Interviewer: The target is an adhesin from Bacillus, possibly one domain of it, and its sequence is MVITESAKQMLTRIIKEQNADGIRFYFAGQGCCGPQLGITLDAPEADDEIKVINGIQVAFDKRILNMTTDVTLDQQGGQLALLGGGDNGCC
The binder is a nanobody, numbered straight along the chain rather than by an antibody scheme, and it starts as QVQLQESGGGLVQPGGSLRLSCAASGSSISYADVGWYRQPPGKQREWVATIFLGDLTRYADSVKGRFAISRDNAKNTVYLQMNDLKPEDTAVYYCNAYINKEHSWGQGTQVTVSS

Folding the sequences together gives this model.
């Protein structure tokens, strides 16, 4: 996973404002092209894979970890965006 | 503990528009993941759209390009703008907030698309 500098700036502000340790990617349900990634400020679960990416602590639910390898977390127009991944353009 | 109240449902003709609201009380949903789900008559509840942290949005393919989810943090409210409505969009629409590793559900609002 890649976190862009603009996404890092936005995430760092949110994490500080909410007094969080980082972000968590979780299984948000079944999408058209497979599992969907959710993003929260929740603390890691006991079984999560924890990484530091561009200075951001990121916890991954093991169920979705393999989906995050080719994904870029970017900021576009004041909003986060997930770019890339193997299932682009499905349905 | 957060409580959610949906509103904005009603009867509309095909091709029409509605905006649903999910107003939260008891806790802020500014950084929560908030989703819309719907239950068509005689069918299981299905996912429609979700707004995640940082206003990242996702849509079911059946509504992509017609529905838009948004958030107003000052009003502690999430919206679902529904355009180009079709009879198959008829359902009870529910919002769900994911906060502190728990899901909270609203009571639902009826949307009926009929000529």
Where do the two meet?

Designer: On the target, at a run of strand residues (Y26, A28, G38, I39, T40 and L80 to L82), a helix face with I14, E17 and Q18, and a loop carrying the acidic D42 and E45. All three binder loops, CDR1, CDR2 and CDR3, reach this site. Every structure and outcome we discuss is a computer prediction, not a laboratory measurement, so whether any of these designs really binds is unknown.

Interviewer: For the first trial, I'm thinking about D33Y/L56W/K101R for the binder. Worth it?

Designer: Probably not; binding is predicted to fall a long way, so the starting design remains the working design. In it, D33 in CDR1 hydrogen-bonds to target Y26, L56 in CDR2 rests against L80, A81 and L82, and K101 in CDR3 forms a salt bridge with E45. With all three mutations, the model can't place the binder reliably. The larger side chains at 33 and 56 may not fit, but the trial can't say which mutation does the harm.

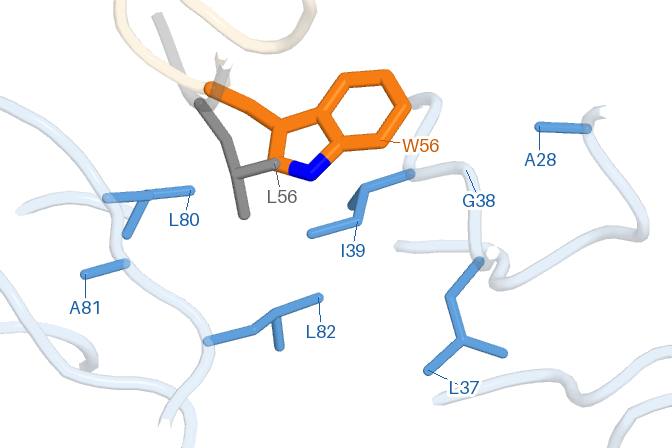
L56W with target residues A28, L37, G38, I39, L80, A81 and L82, the variant laid onto the earlier design's pose; the old side chain is gray, the new one orange and the target blue. In every panel, a dashed line is a polar contact in that particular model; only those that persist from model to model count as bonds in the text.

Interviewer: Next trial: Y31S/F52N/L56T. What would you expect it to do to the strength of binding, if anything?

Designer: Probably weaken it, and by a large predicted margin; the working design stays. Y31 in CDR1 touches I14, Q18 and L41 and hydrogen-bonds to E17, while F52 in CDR2 lies against A28 and G38, and L56 covers L80 to L82. The variant gets no trustworthy placement. All three replacements are small and polar, so a likely reason is lost greasy contact, though the shares can't be separated.

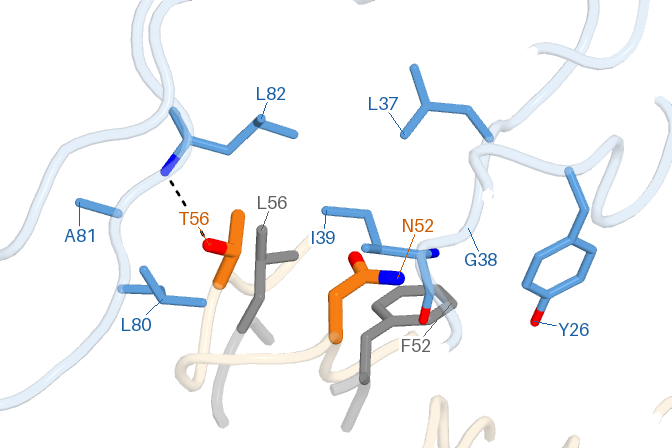
F52N and L56T, with target residues Y26, L37, G38, I39, L80, A81 and L82.

Interviewer: Does the T57K variant lose affinity for the target?

Designer: No, affinity is predicted to be about the same, so the mutation isn't carried forward. T57, in CDR2, has no lasting contact with the target. K57 only grazes Q79, and nearby D61 now touches G89. The position seems to sit at the margin, where a long charged side chain finds little to hold.

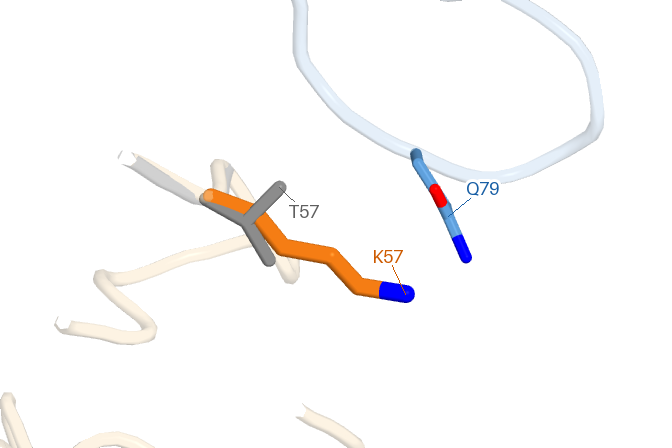
T57K, with target residue Q79.

Interviewer: Now G54F/K101L. Worth it?

Designer: Probably not; a large drop in binding is predicted, and the working design is unchanged. G54, in CDR2, shares a backbone-to-backbone hydrogen bond with L80. K101 pairs with E45, touches D42 and bonds to the backbone of A43. The model finds no dependable arrangement for the variant. Leucine can't replace lysine's positive charge beside those acids, which may be part of the trouble; the effect of F54 can't be told apart from it.

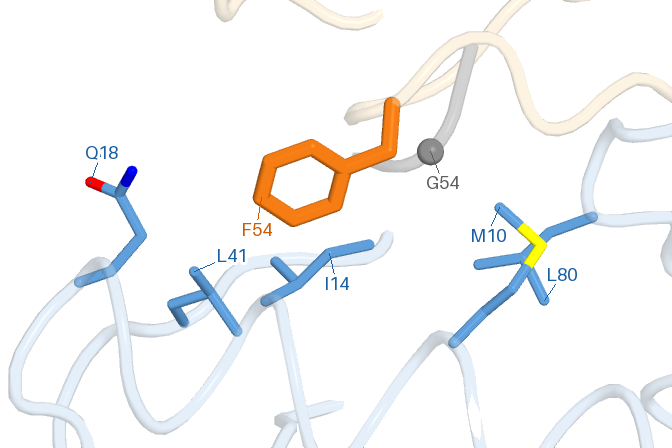
G54F, with target residues M10, I14, Q18, L41 and L80.

Interviewer: And D33E/F52Y/Y98P: would that strengthen or weaken binding?

Designer: Probably weaken it, with a large predicted loss, so we keep the working design. D33 bonds to Y26, F52 touches A28 and G38, and Y98 in CDR3 lies against Y26 and T40. Here again the binder's position can't be predicted with confidence. Proline removes the aromatic ring at 98, a plausible contributor, but three mutations arrived together and the blame stays shared.

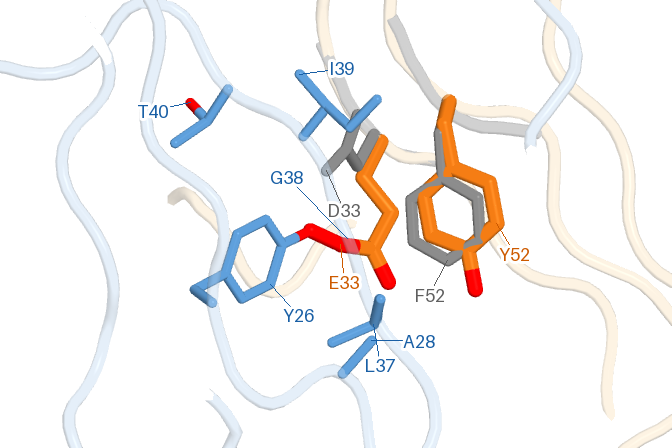
D33E and F52Y, with target residues Y26, A28, L37, G38, I39 and T40.

Interviewer: Take F52L alone. Does that variant lose affinity?

Designer: No, it is predicted to gain affinity, a plain improvement, and it becomes the working design. F52 touched A28 and G38; L52 touches I39 instead. Elsewhere, L53 gives up T40 and D61 gives up C91. The contact list gets shorter, so it doesn't explain the gain. What can be said is that a smaller greasy side chain is predicted to suit this spot better than phenylalanine.

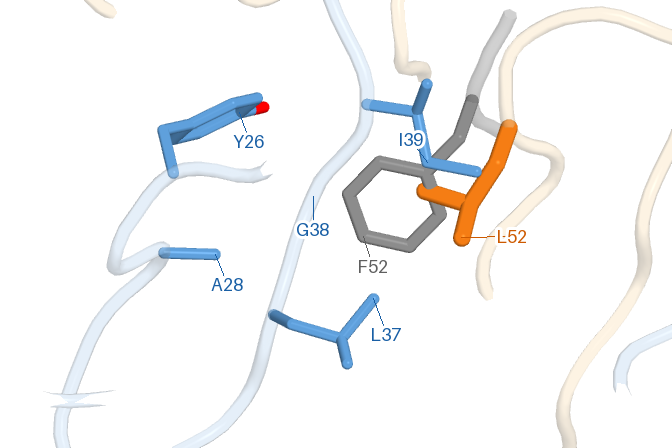
F52L, with target residues Y26, A28, L37, G38 and I39.

Interviewer: With L52 in place, I'm considering K101R/E102R. Worth it?

Designer: Probably, yes. A plain gain in binding is predicted, and both mutations join the working design. R101 keeps the salt bridge with E45, the contact with D42 and the bond to the backbone of A43, and its own backbone bonds to D42. It does sit near R24, a like charge. Residue 102 has no lasting contact before or after. Trading a negative charge for a positive one near an acidic loop may help, but the two mutations weren't separated.

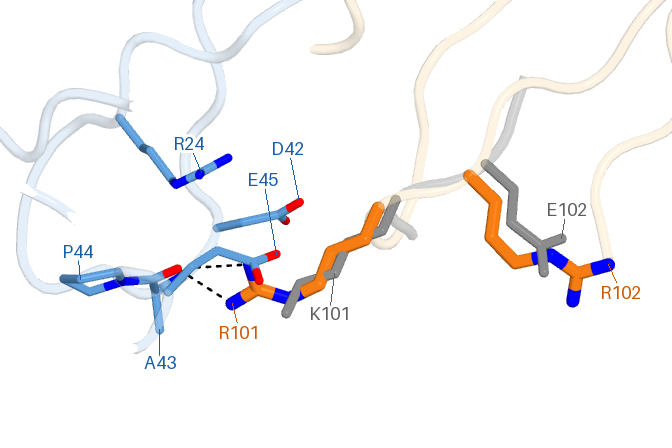
K101R and E102R, with target residues R24, D42, A43, P44 and E45.

Interviewer: What would I99V do to the strength of binding?

Designer: Probably nothing; the predicted binding is about the same, and the working design keeps I99. This CDR3 residue has no steady contact with the target, and neither does the valine. A slightly smaller greasy side chain facing no target residue would be expected to matter little.

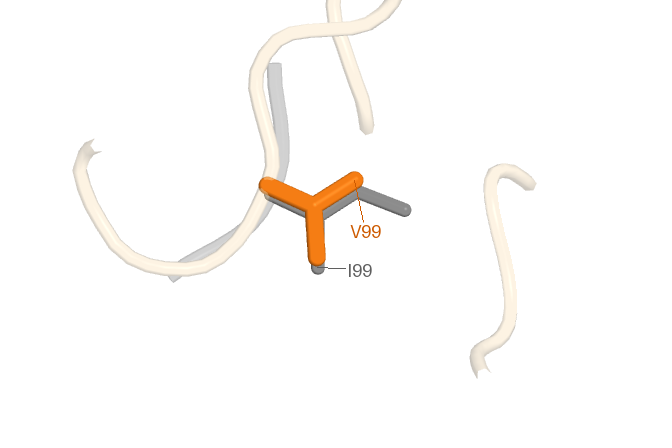
I99V, with no target residue close enough to be drawn.

Interviewer: Does the L53G variant lose affinity?

Designer: Yes, a large loss is predicted, and the working design keeps L53. That leucine, in CDR2, lies against I39 and L41. Glycine has no side chain to cover them, and the model can no longer settle on a placement. As this is a single mutation, the predicted loss belongs to it.

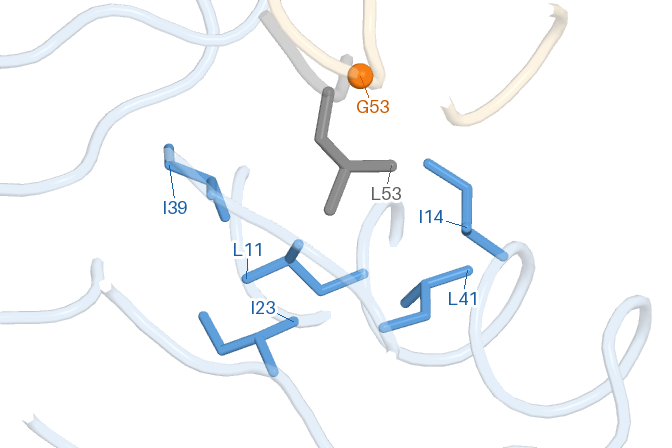
L53G, with target residues L11, I14, I23, I39 and L41, the variant laid onto the earlier design's pose.

Interviewer: Thinking about L52M/D55Y/R58L. Worth it?

Designer: Probably not; binding is predicted to fall sharply, and the working design stands. M52 holds I39 and adds G38. Y55 swaps D55's contact with Q79 for M10, I14 and L80. But R58 loses its hydrogen bond to the backbone of L37, and the backbone bonds from G54 to L80 and from R101 to D42 disappear. New greasy contacts apparently don't make up for those losses, though no single mutation can be blamed.

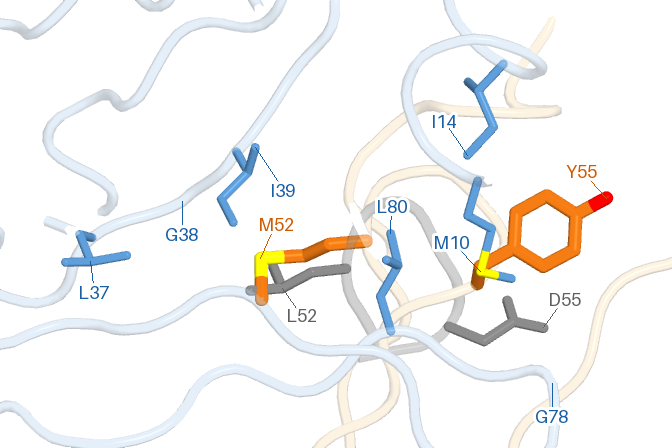
L52M and D55Y, with target residues M10, I14, L37, G38, I39, G78 and L80.

Interviewer: And L53V/Y98S/R101F: what happens to binding strength?

Designer: It probably weakens, again by a large predicted margin, so nothing is carried forward. The binder settles in a different pose. V53 makes only faint contact around I14 and Q79, while S98 and F101 have no steady partner. Among the losses is R101's salt bridge with E45, which uncharged phenylalanine can't form. The three effects remain tangled.

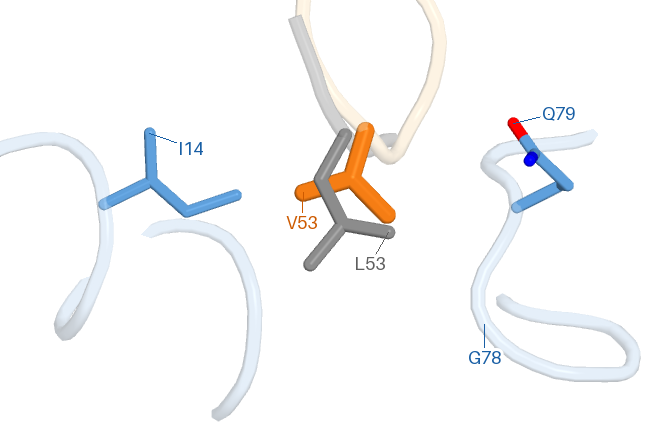
L53V, with target residues I14, G78 and Q79, the old binder laid onto the new pose.

Interviewer: Does the L53K/Y59F variant lose affinity?

Designer: Yes, much of it, by prediction, and the working design holds. K53 drops I39 and L41 for a weak brush with I14 and E17. F59 does gain contacts, with Y26 and through its backbone with D42, but the whole pose shifts and Y31 loses I14, E17 and L41. A charged lysine is a poor match for the greasy patch leucine covered, a likely but unisolated cause.

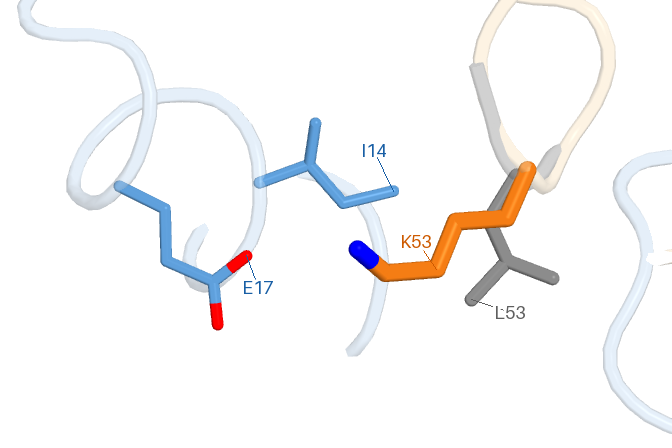
L53K, with target residues I14 and E17, the old binder laid onto the new pose.

Interviewer: What about L56I/R58Q/I99V? Worth it?

Designer: Probably, yes. A plain gain is predicted, and all three mutations enter the working design. I56 keeps the contacts with L80, A81 and L82. Q58 gives up R58's bond to the backbone of L37, and V99 touches nothing, as before. The contacts don't explain the improvement. I99V alone made no predicted difference earlier, so the gain more likely involves the other two, which can't be separated.

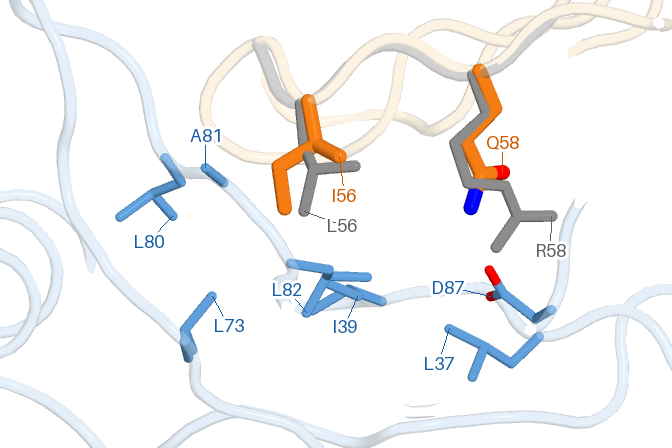
L56I and R58Q, with target residues L37, I39, L73, L80, A81, L82 and D87.

Interviewer: From that design, what would Y31M/D33R/I56M do to binding strength?

Designer: Probably weaken it greatly, according to the prediction; the working design stays. M31 keeps I14 and Q18 but loses L41 and the hydrogen bond to E17. R33 trades its bonds to Y26 and the backbone of I39 for a salt bridge with D42. M56 even adds contacts, with G38 and I39. Yet the pose shifts and G54 loses its bond to L80. A new salt bridge seems not to repay that, whichever mutation causes it.

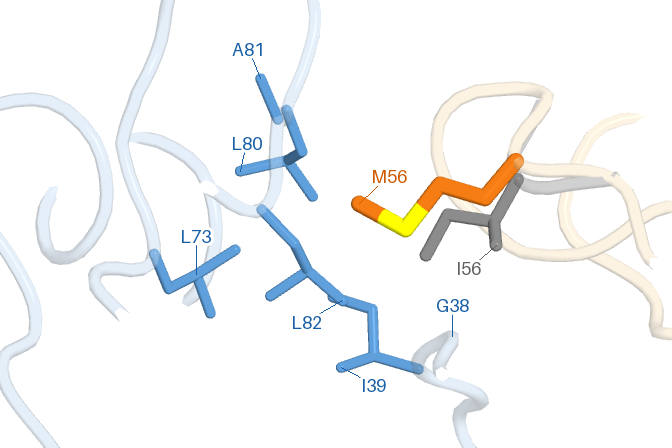
I56M, with target residues G38, I39, L73, L80, A81 and L82, the old binder laid onto the new pose.

Interviewer: Does L53I, on its own, lose affinity?

Designer: Yes, a plain loss is predicted, though not a drastic one, and L53 stays. I53 keeps I39 and L41 and even adds I14, so the contacts don't explain the result. Isoleucine is as greasy as leucine but differently branched, so side-chain shape may matter here.

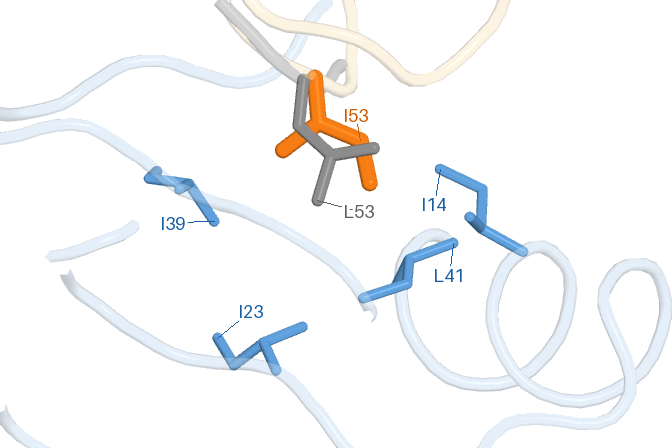
L53I, with target residues I14, I23, I39 and L41.

Interviewer: Now Y31F/I56L/Y98L. Worth it?

Designer: Probably not; a large fall in binding is predicted, and the working design is kept. F31 lacks tyrosine's hydroxyl, and the bond to E17 goes, along with contact with L41. L98 keeps Y26 but loses T40, and R101 loses its backbone bond to D42. L56 has the same contacts as I56 and served in earlier working designs, so suspicion falls more on 31 and 98, without proof.

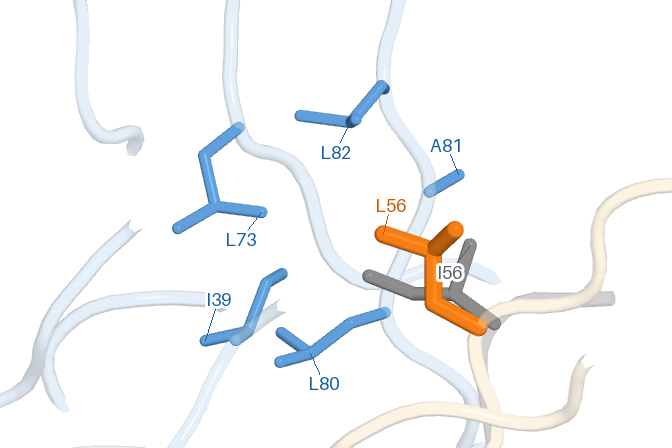
I56L, with target residues I39, L73, L80, A81 and L82.

Interviewer: And G54T/I56F/Y98V: stronger or weaker?

Designer: Probably much weaker, on the model's evidence, and none of it is carried forward. G54 supplies the backbone bond to L80, I56 covers L80 to L82, and Y98 touches Y26 and T40. With all three changed, no reliable pose emerges. Valine lacks the aromatic ring of Y98, one possible reason among several.

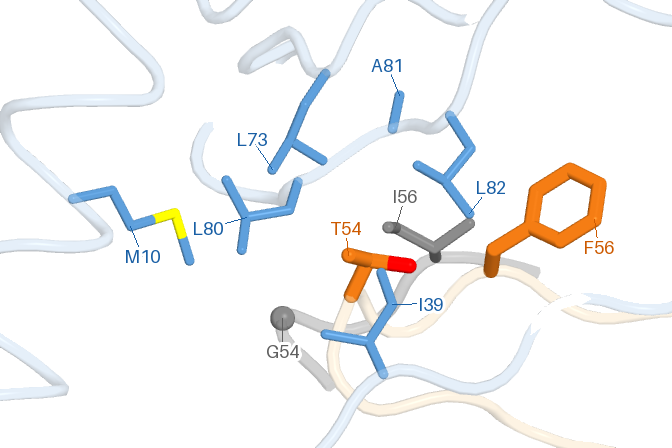
G54T and I56F, with target residues M10, I39, L73, L80, A81 and L82.

Interviewer: Does the N100H variant lose affinity?

Designer: No, affinity is predicted to be about the same, so the working design keeps N100. This CDR3 residue only skims D42, and so does the histidine. D33 picks up a contact with I39, without visible benefit. A side chain this lightly engaged would be expected to have little influence.

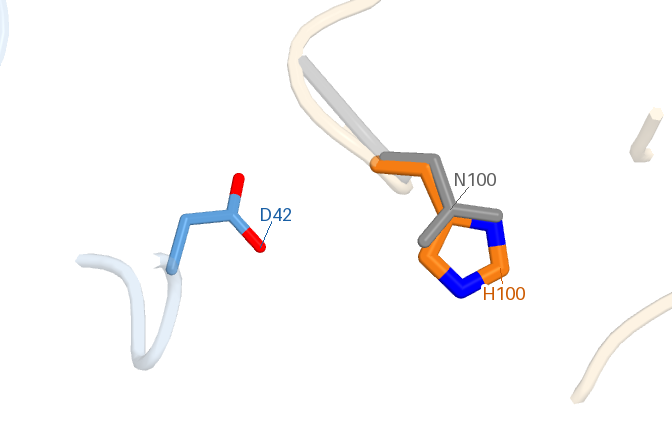
N100H, with target residue D42.

Interviewer: Consider L52W/G54Y/D55S. Worth it?

Designer: Probably not; the predicted loss is large, and the working design stands. L52 touches I39, G54 bonds to L80 through the backbone, and D55 touches Q79. The variant can't be placed with confidence. Two small or medium residues become bulky aromatics, so crowding is a fair guess, but the three mutations can't be told apart.

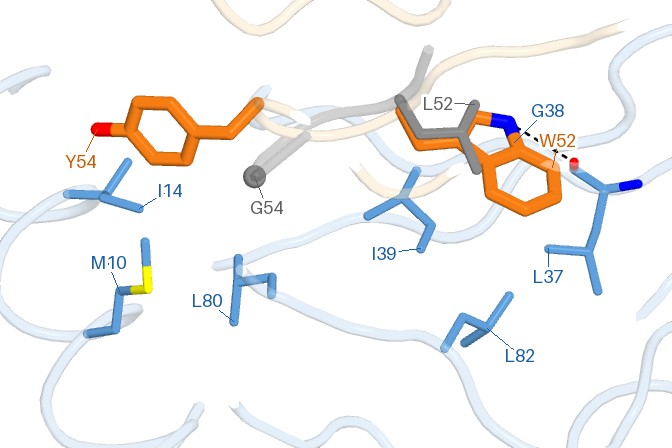
L52W and G54Y, with target residues M10, I14, L37, G38, I39, L80 and L82.

Interviewer: So which design comes out on top?

Designer: The one carrying F52L, L56I, R58Q, I99V, K101R and E102R, predicted to bind far better than the start. Its sequence is QVQLQESGGGLVQPGGSLRLSCAASGSSISYADVGWYRQPPGKQREWVATILLGDITQYADSVKGRFAISRDNAKNTVYLQMNDLKPEDTAVYYCNAYVNRRHSWGQGTQVTVSS

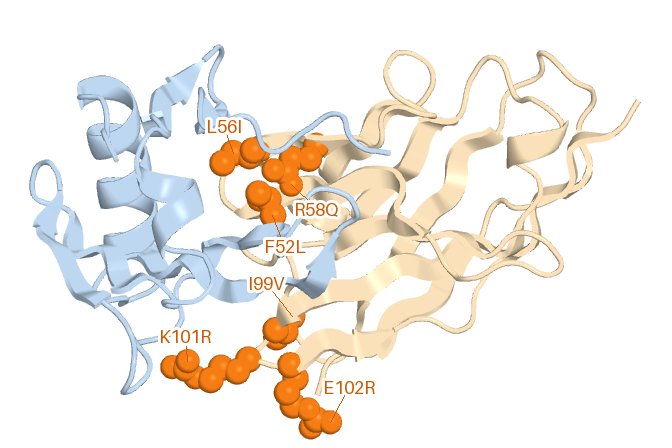
The whole final complex, with the target pale blue, the binder pale orange and the side chains that differ from the start as orange spheres.

Interviewer: What does this target want from a binder?

Designer: The predictions favor a greasy center in CDR2. Position 53 is the clearest case: leucine beats both glycine and isoleucine in single trials. At 52, leucine beats phenylalanine. At 56, isoleucine or leucine serves against L80 to L82, while the variants with tryptophan, phenylalanine, methionine or threonine there all fall, always in company.

Around that center, the predictions favor keeping Y31 for E17 and the helix, D33 for Y26, Y98 for Y26 and T40, G54 for its backbone bond to L80, and D55 beside Q79. Every replacement tried at these five falls, but always alongside other mutations, so the evidence is suggestive. Position 101 wants a positive charge facing D42 and E45; the variants with leucine or phenylalanine there do badly.

Positions 57, 99 and 100 look tolerant, so they offer little leverage. What to avoid is bulk at 54, polar or charged side chains at 53 and 56, and counting contacts as proof: several variants gain new ones and are still predicted to bind worse.